# A nanobody against the strand face of GloC

A phenylalanine on a β-strand is the landmark of this site, with four side chains of the starting nanobody gathered around its ring. It belongs to the target, hydroxyacylglutathione hydrolase GloC from Candidatus Acetothermia bacterium. All structures and outcomes here are model predictions rather than experimental results.

Target sequence: MVFQVLETPGHTPGSVTFKSGGMLFTGDTLFAGSCGRTDFPGGDWRAMLASLKRLYELPGEFKVYPGHEWTTTLGDERRTNCFMRQALDEA

Starting nanobody: QVQLQESGGGLVQAGGSLRLSCKASGIIFRNYLMTWYRQAPGKERELVALIFPRGGPATVDSVKGRFTISRDNVQNTVYLEMNNLKPEDTAVYYCNAFSLSSRDSYWGQGTQVTVSS

Here is the predicted structure of the unmutated complex.
């Protein structure tokens, strides 16, 4: 089984999400109930919103492994993550 | 010439520990996403753990709490600390380096881990 790399900029211009099977390794893009900071050099809030929308729109269910903190599921974040909901409205 | 060299495999009894290393040369290591995969006989190669260039380690559920990935960007080495090993962990373990910028991908030749009951 091979992996896919999704470009998910926002925290940095080069931020990516690593997708393998039913797993997403979201680095500093998506966290349980939150998302990565965009106020450091290279950060871009509009890019983060577009990236979160891209993740929202992935078909199916994924276990989400952020770069640190708790694991979660994409289904849970679609329902409850205010930044993902904002991305859907504004991106 | 890019080269990834895995080491640290071997035979260990169930419940034991091993530490795998993968030393990289010929790349700007700090810019690479590093991944450990494994392949048991008769099975497809599967992801075990990965670590982003600036941290962000993660392990799959089947090894969560038992395996830890880390990297040393001075020594150009990624590690897999494996504890409480089980017979189902028996496999050839492969290191992969993936450039987030160029999308180049490199594989090591693998190191055998055998866990006896």
């Amino acid at each position: 089984m091979v992996f896919q790399v999704l470009e998910t900029p926002g925290h940095t211009p080069g931020s990516v999400t690593f997708k393998s099977g039913g797993m997403l390794f979201t680095g500093d893009t998506l966290f349980a109930g939150s998302c990565g900071r965009t106020d450091f050099p290279g950060g871009d809030w509009r890019a983060m919103l577009a990236s979160l929308k891209r993740l929202y729109e992935l078909p199916g269910e994924f276990k989400v492994y952020p770069g640190h903190e708790w694991t979660t599921t994409l289904g849970d974040e679609r329902r409850t993550n205010c930044f993902m909901r904002q991305a859907l409205d504004e991106a | 010439q890019v080269q990834l060299q895995e080491s640290g495999g071997g035979l260990v009894q169930a419940g034991g520990s091993l530490r795998l290393s993968c030393k990289a040369s010929g790349i700007i290591f700090r810019n690479y996403l590093m991944t450990w995969y494994r392949q048991a006989p008769g099975k497809e190669r599967e992801l075990v753990a990965l670590i982003f260039p600036r941290g962000g380690p993660a392990t799959v559920d089947s090894v969560k709490g038992r395996f830890t990935i880390s990297r040393d960007n001075v020594q150009n080495t990624v590690y897999l600390e494996m504890n409480n090993l089980k017979p189902e962990d028996t496999a050839v373990y492969y290191c992969n380096a993936f450039s987030l910028s160029s999308r180049d991908s490199y594989w090591g030749q693998g190191t055998q881990v055998t866990v006896s009951s």

Numbering runs sequentially along each chain, without an antibody scheme. The landmark is target F25, met by binder L47 from the framework and L50, F52 and A58 from CDR2, the second binding loop. Binder L33 in CDR1 rests on target F18, while CDR3 reaches target F3, V5, E7 and V16. Each variant changes the working design, meaning the best binder so far.

## L50→F and P57→L

In CDR2, L50 rests against target F18 and F25, and P57 grazes target P66 and G67. The predicted call for this pair of changes is much weaker binding.

The variant finds no reliable pose. A phenyl ring may be too bulky beside the two target rings, although losing the proline could also unsettle the loop.

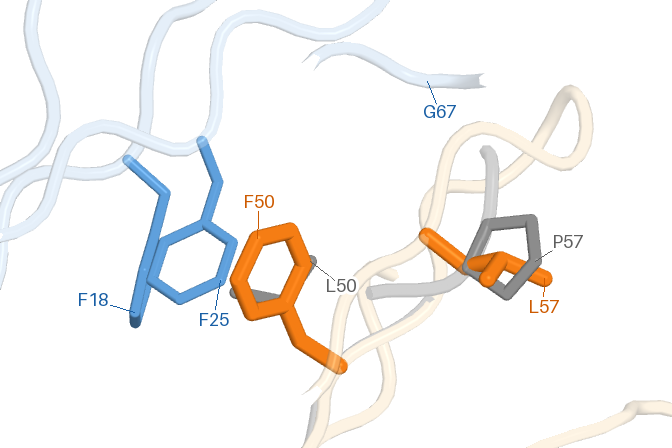
L50→F and P57→L laid onto the earlier pose near target F18, F25 and G67, with old side chains gray, new ones orange and target residues blue. Only one of the repeated predictions is pictured each time, with dashes for its possible hydrogen bonds; some don't hold up in repeat predictions, and the text doesn't count them.

## A58→F and T59→L

Binder A58 sets its methyl group against target F25, while its CDR2 neighbor T59 brushes target Y65. Carrying both changes, the nanobody is expected to bind more weakly than the working design.

Its placement becomes uncertain. A space that suits alanine plausibly cannot take phenylalanine, but the two changes are not separated.

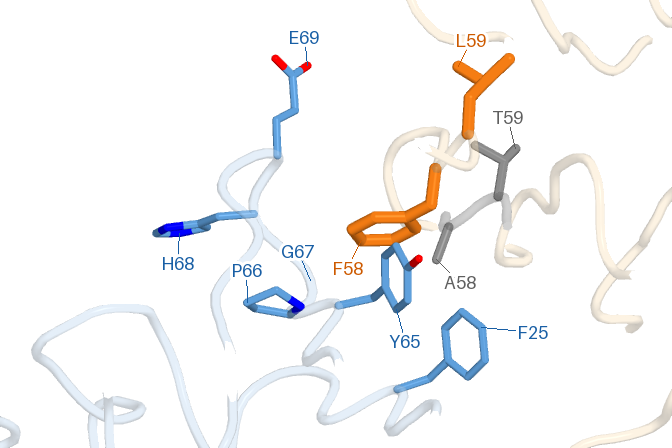
A58→F and T59→L with target F25, Y65 and the loop from P66 to E69.

## F52→Y

F52 in CDR2 lies against target V16, F25 and G27. What is modeled here is the addition of one hydroxyl group, and it appears to impair binding.

No dependable pose emerges. The likely difficulty is that the hydroxyl needs both room and a hydrogen-bond partner, which this largely nonpolar patch may not offer.

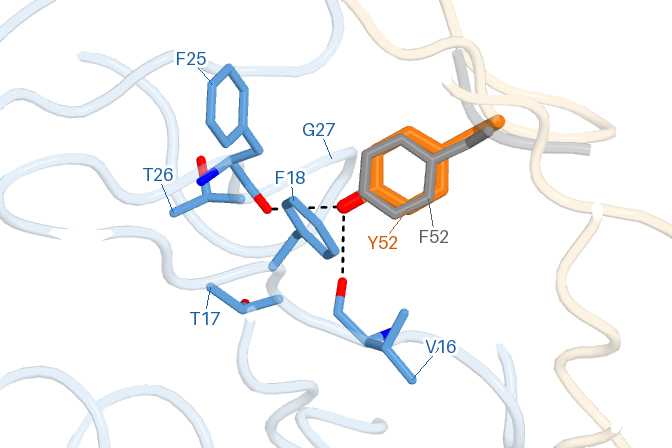
F52→Y among target V16, F18, F25 and G27.

## R54→G, G56→A and S105→G

In CDR2, R54 skims target T12 and G56 skims target G67, while S105 in CDR3 has no lasting contact. The prediction reads: probably a better binder.

A56 still only skims G67 and neither new glycine holds a contact, but binder L100 now also meets target V5. The loops may settle differently, though no single change can be credited. All three enter the working design.

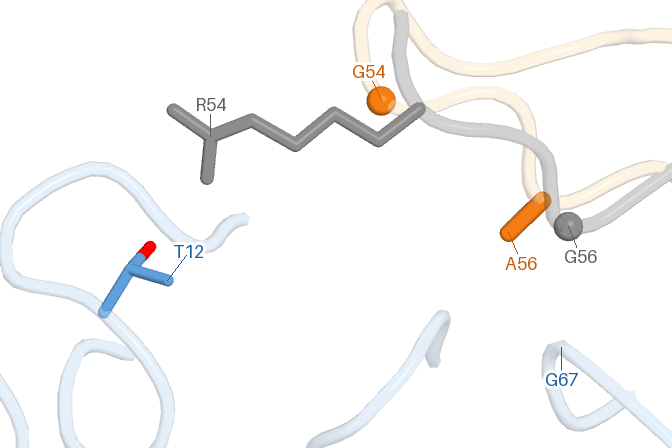
G56→A and R54→G near target T12 and G67.

## L50→Y and A58→G

Both CDR2 residues lean on target F25, and L50 also meets target F18. In simulations of the complex, this variant binds far less favorably than the working design.

It cannot be placed with confidence. Tyrosine may crowd the target rings, while glycine removes a packing methyl group and loosens the backbone. Either could be responsible.

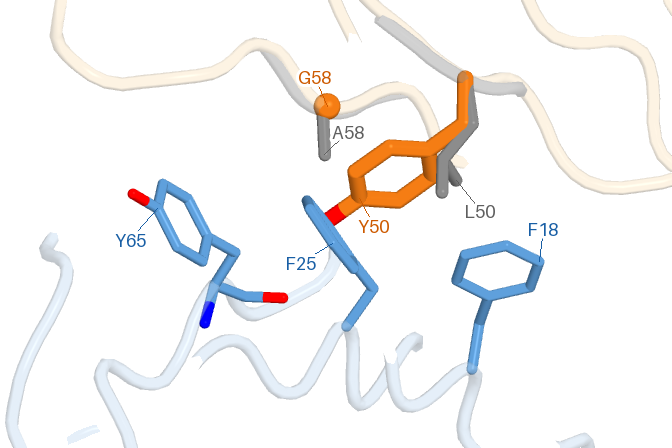
L50→Y and A58→G laid onto the earlier pose, with target F18, F25 and Y65.

## P57→R and F98→R

P57 in CDR2 lightly touches target P66 and G67, and F98 in CDR3 covers target F3 and V5. Consider arginine at both positions, which is predicted to worsen binding greatly.

There is no trustworthy pose to inspect. A charged group in place of a ring on a hydrophobic patch is a plausible cause, though this pair does not isolate it.

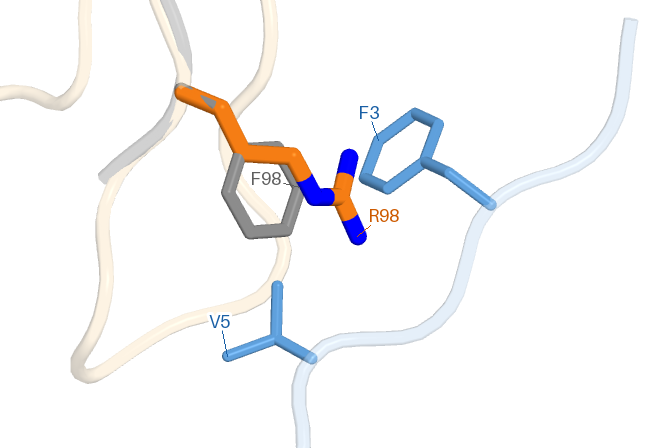
F98→R laid onto the earlier pose beside target F3 and V5.

## L100→Y

L100 in CDR3 sits against target V5 and V16. For tyrosine here, the predicted call is reduced binding.

Y100 keeps both valines, reaches target F18 and hydrogen-bonds to the backbone of target G14. Elsewhere, binder L33, L47 and L50 gain contact with target F3, but L47 and L50 lose target F18, and binder D61 loses a hydrogen bond to target Y65. The local gains seem to come at the expense of the wider fit.

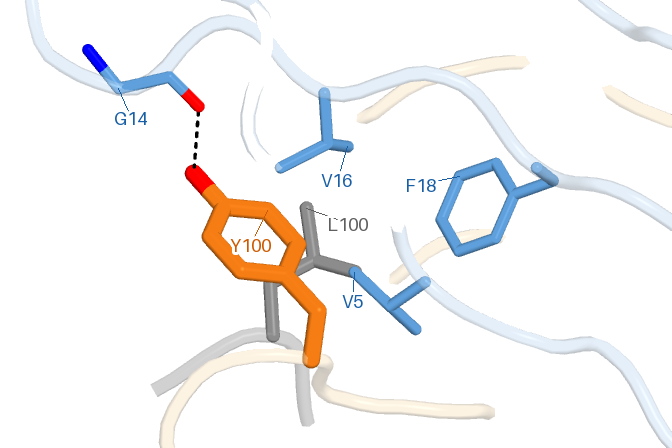
L100→Y with target V5, G14, V16 and F18.

## F52→N and R103→Y

F52 in CDR2 covers target V16, F25 and G27. R103 in CDR3 lies along target V5 and forms a salt bridge with target E7. With both replaced, the nanobody is expected to be a far weaker binder than the working design.

Its pose is unresolved. Asparagine probably cannot replace the ring's nonpolar surface, and tyrosine lacks the charge for a salt bridge.

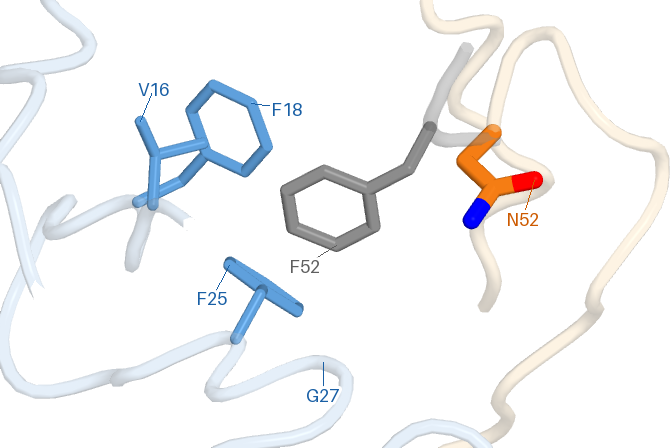
F52→N with target V16, F18, F25 and G27.

## P57→L and F98→L

Binder P57 sits at the edge of target P66 and G67, while binder F98 presses on target F3 and V5. Modeled together, the two leucines appear to impair binding severely.

No convincing pose results. Leucine keeps position 98 hydrophobic, so ring shape may matter there. However, P57→L also features in the first variant and may share the blame.

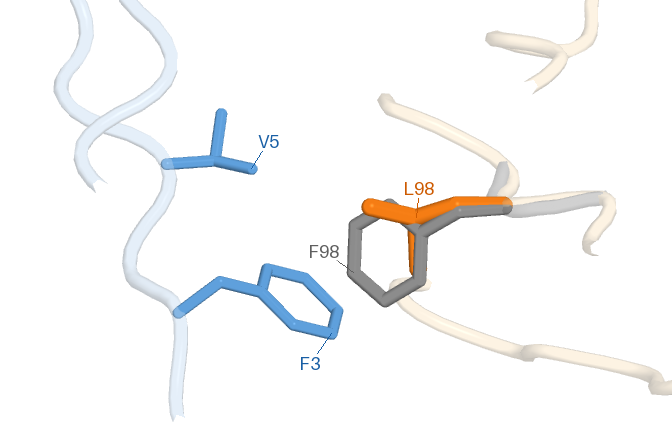
F98→L laid onto the earlier pose beside target F3 and V5.

## L50→I

L50 in CDR2 contacts target F18 and F25, and this change moves its branch point one carbon nearer the backbone. The computed verdict: probably a better binder.

I50 meets the same two rings, while binder L100 and R103 stop packing against target V5. The contacts alone do not explain the gain. Isoleucine may fit the rings more closely or steady an extended backbone, as β-branched residues often do. The working design takes on I50.

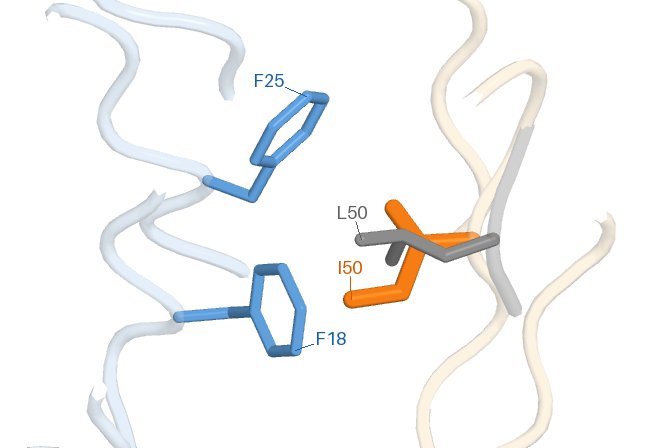
L50→I against target F18 and F25.

## I50→L and A56→N

In CDR2, I50 rests on target F18 and F25, and A56 grazes target G27, D28 and G67. In simulations, this variant binds much less favorably than the working design.

No reliable pose is found. Returning to leucine presumably surrenders the preceding gain, and asparagine may be too large so close to the target's loops.

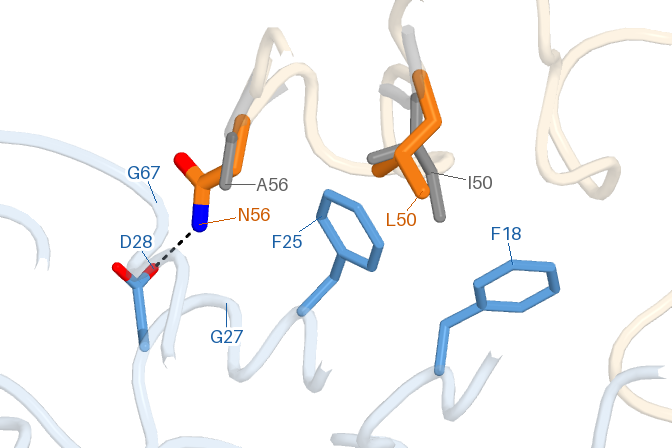
A56→N and I50→L with target F18, F25, G27, D28 and G67.

## I50→L, A56→G and S99→D

Binder I50 engages target F18 and F25, A56 skims target G27, D28 and G67, and S99 in CDR3 has no stable partner. Consider the three changes together, which tend to worsen predicted binding.

L50 retains both rings, G56 brushes only G67, and D99 finds no steady contact. Losing isoleucine is a reasonable suspect, since that exchange has been examined alone.

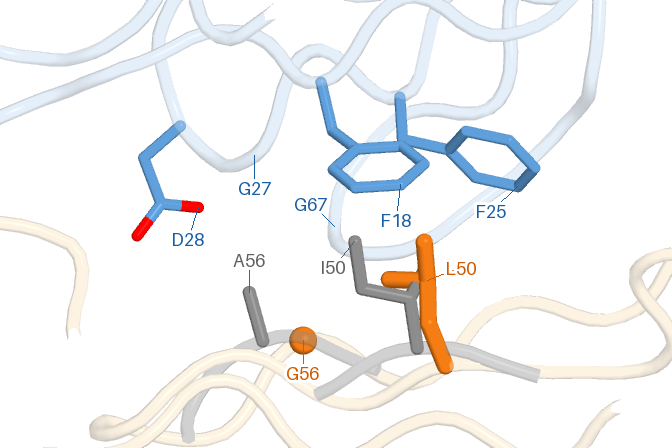
I50→L and A56→G with target F18, F25, G27, D28 and G67.

## A56→G and P57→R

These CDR2 neighbors make only glancing contacts, A56 with target G27, D28 and G67, and P57 with target P66 and G67. The predicted call is enhanced binding.

G56 brushes target G67 and H68, and R57 forms a backbone-to-backbone hydrogen bond with G67. Replacing proline frees the backbone and supplies an amide hydrogen, so the benefit may owe little to arginine's charge. Glycine may help the loop adjust, and both changes join the working design. In hindsight, F98→R looks the likelier culprit in the double-arginine variant.

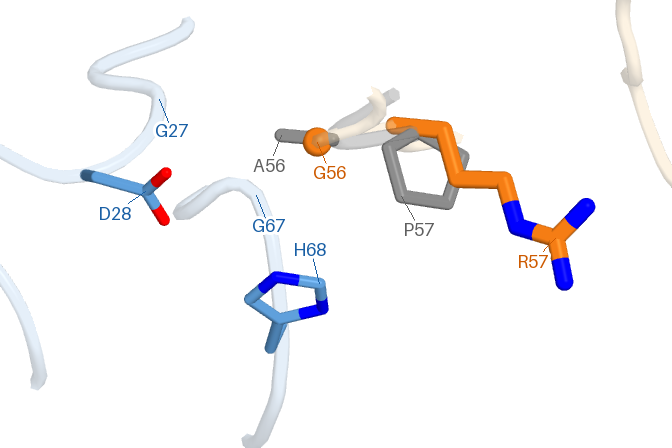
P57→R and A56→G near target G27, D28, G67 and H68.

## G56→P and R103→S

G56 in CDR2 lies lightly against target G67 and H68. R103 in CDR3 now rests on target V5 and hydrogen-bonds to its backbone. Carrying proline and serine, the nanobody is expected to bind far more weakly than the working design.

The pose is uncertain. Proline may forbid the backbone shape that CDR2 needs, and serine is probably too short to reach V5.

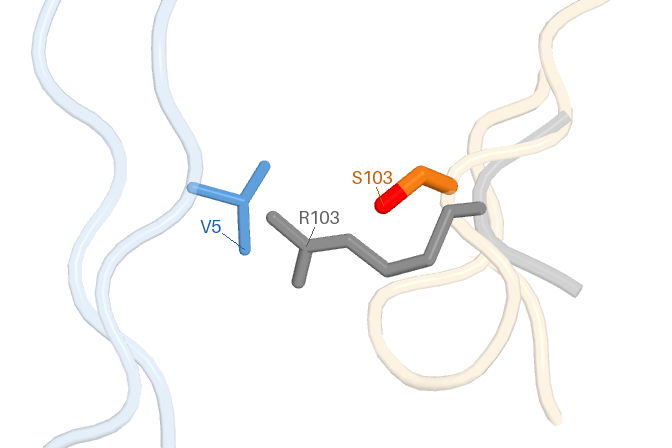
R103→S laid onto the earlier pose beside target V5.

## I50→L and G56→S

In CDR2, I50 meets target F18 and F25, while G56 grazes target G67 and H68. The modeled pair of changes appears to impair binding greatly.

L50 keeps both rings and S56 hydrogen-bonds to target D28. Target F18 gains binder L47 but loses binder T35, and binder R103 trades its bond to the target V5 backbone for a salt bridge with target E7. These exchanges do not readily explain so large a loss, although new polar contacts may fail to repay the cost of displacing water.

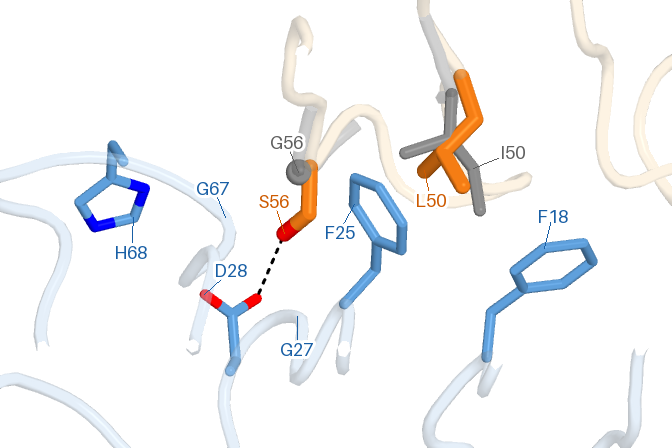
I50→L and G56→S with target F18, F25, D28, G67 and H68.

## T35→W and T59→N

T35 in CDR1 sits against target F18, and T59 in CDR2 just reaches target Y65. The prediction reads: probably a much worse binder.

The variant has no dependable placement. Tryptophan could hold the two surfaces apart where threonine fits, though a contribution from N59 cannot be excluded.

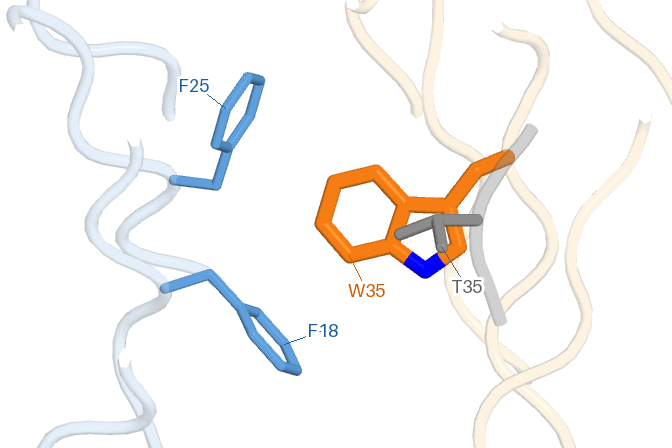
T35→W beside target F18 and F25.

## L100→Y alongside I50 and R57

In the present working design, L100 of CDR3 packs against target V16 alone. In simulations of the complex, the tyrosine variant binds far less favorably.

Y100 touches target G14 and V16 without the hydrogen bond seen earlier, and binder R103 loses its bond to the target V5 backbone. In both backgrounds, the larger ring seems to disturb contacts made by other residues.

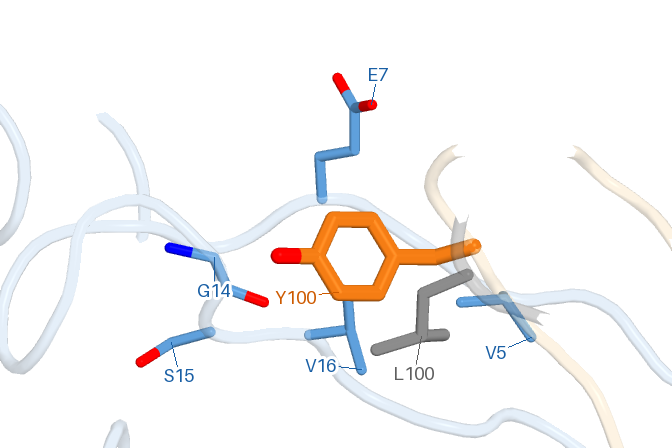
L100→Y with target V5, E7, G14, S15 and V16.

## F98→L, L100→F and R103→E

In CDR3, F98 covers target F3 and V5, L100 meets target V16, and R103 holds V5 by packing and a hydrogen bond to its backbone. Consider changing all three, which is predicted to worsen binding sharply.

L98 keeps both partners and adds target F18, which binder T35 loses. F100 lies against target E7 instead of V16, and E103 has no lasting contact. Repulsion between E103 and target E7 may compound the lost packing.

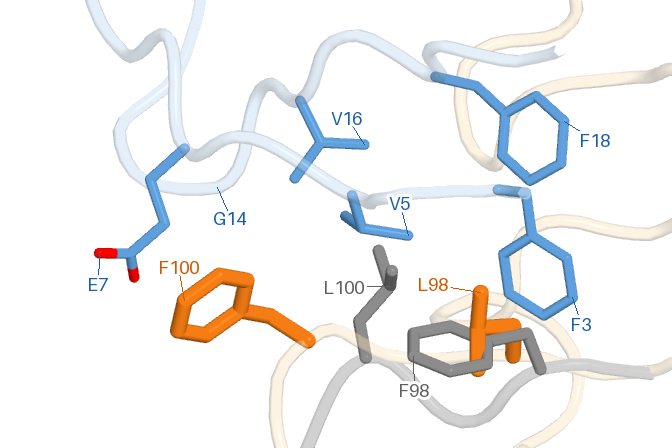
F98→L and L100→F with target F3, V5, E7, V16 and F18.

## I50→H, G56→N and L100→F

Binder I50 rests on target F18 and F25, G56 skims target G67 and H68, and L100 contacts target V16. The predicted call is greatly reduced binding.

No credible pose remains. Histidine brings polarity to a hydrophobic contact, and the other two changes add bulk where room seems scarce, so any of them could contribute.

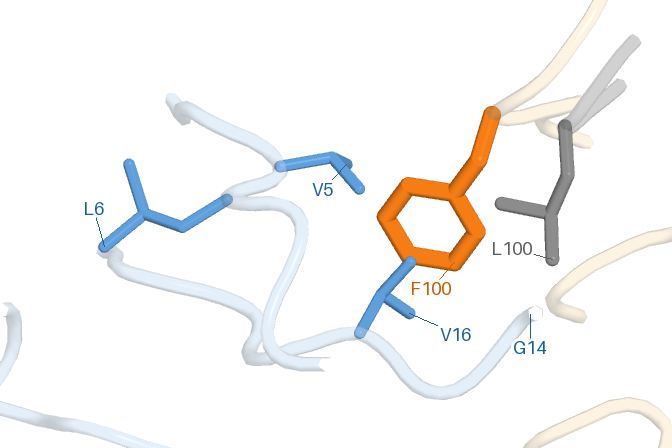
L100→F laid onto the earlier pose, with target V5, L6, G14 and V16.

## The design with L50→I, R54→G, P57→R and S105→G

The best design overall is the one produced by A56→G and P57→R, which returns position 56 to its original glycine. It is predicted to bind far better than the starting nanobody, and its modeled interface is moderately confident.

Final sequence: QVQLQESGGGLVQAGGSLRLSCKASGIIFRNYLMTWYRQAPGKERELVAIIFPGGGRATVDSVKGRFTISRDNVQNTVYLEMNNLKPEDTAVYYCNAFSLSSRDGYWGQGTQVTVSS

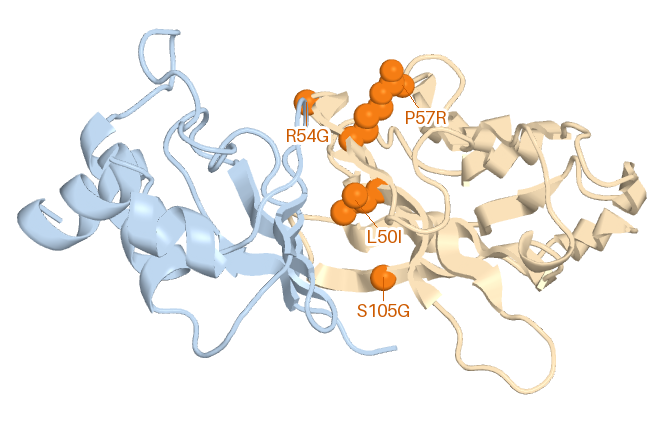
The whole final complex, with the target pale blue, the binder pale orange and side chains that differ from the start as orange spheres.

The predictions favor a closely fitted nonpolar surface over the target's strands. Binder position 50 does best with isoleucine against target F18 and F25, and position 52 with phenylalanine against target V16, F25 and G27. Around them, binder L33 and T35 meet target F18, L47 and the small A58 meet target F25, V60 meets target M23, and Y37 meets target M1. In CDR3, the preference is for phenylalanine at 98, over target F3 and V5, and leucine at 100, on target V16.

The favored design also has a few polar links. Binder G56 and R57 allow a backbone hydrogen bond to target G67, binder R103 reaches the backbone of target V5, and binder D61, which is never varied, pairs with target K63 and Y65.

The clearest changes to avoid are tyrosines at binder positions 52 and 100. With less certainty, because they come in combinations, the predictions also disfavor rings at 35, 50 and 58, anything larger than alanine at 56, and replacement of F98 or R103. Added bulk or an extra hydrogen bond seems to bring little here if it disturbs the packing already in place.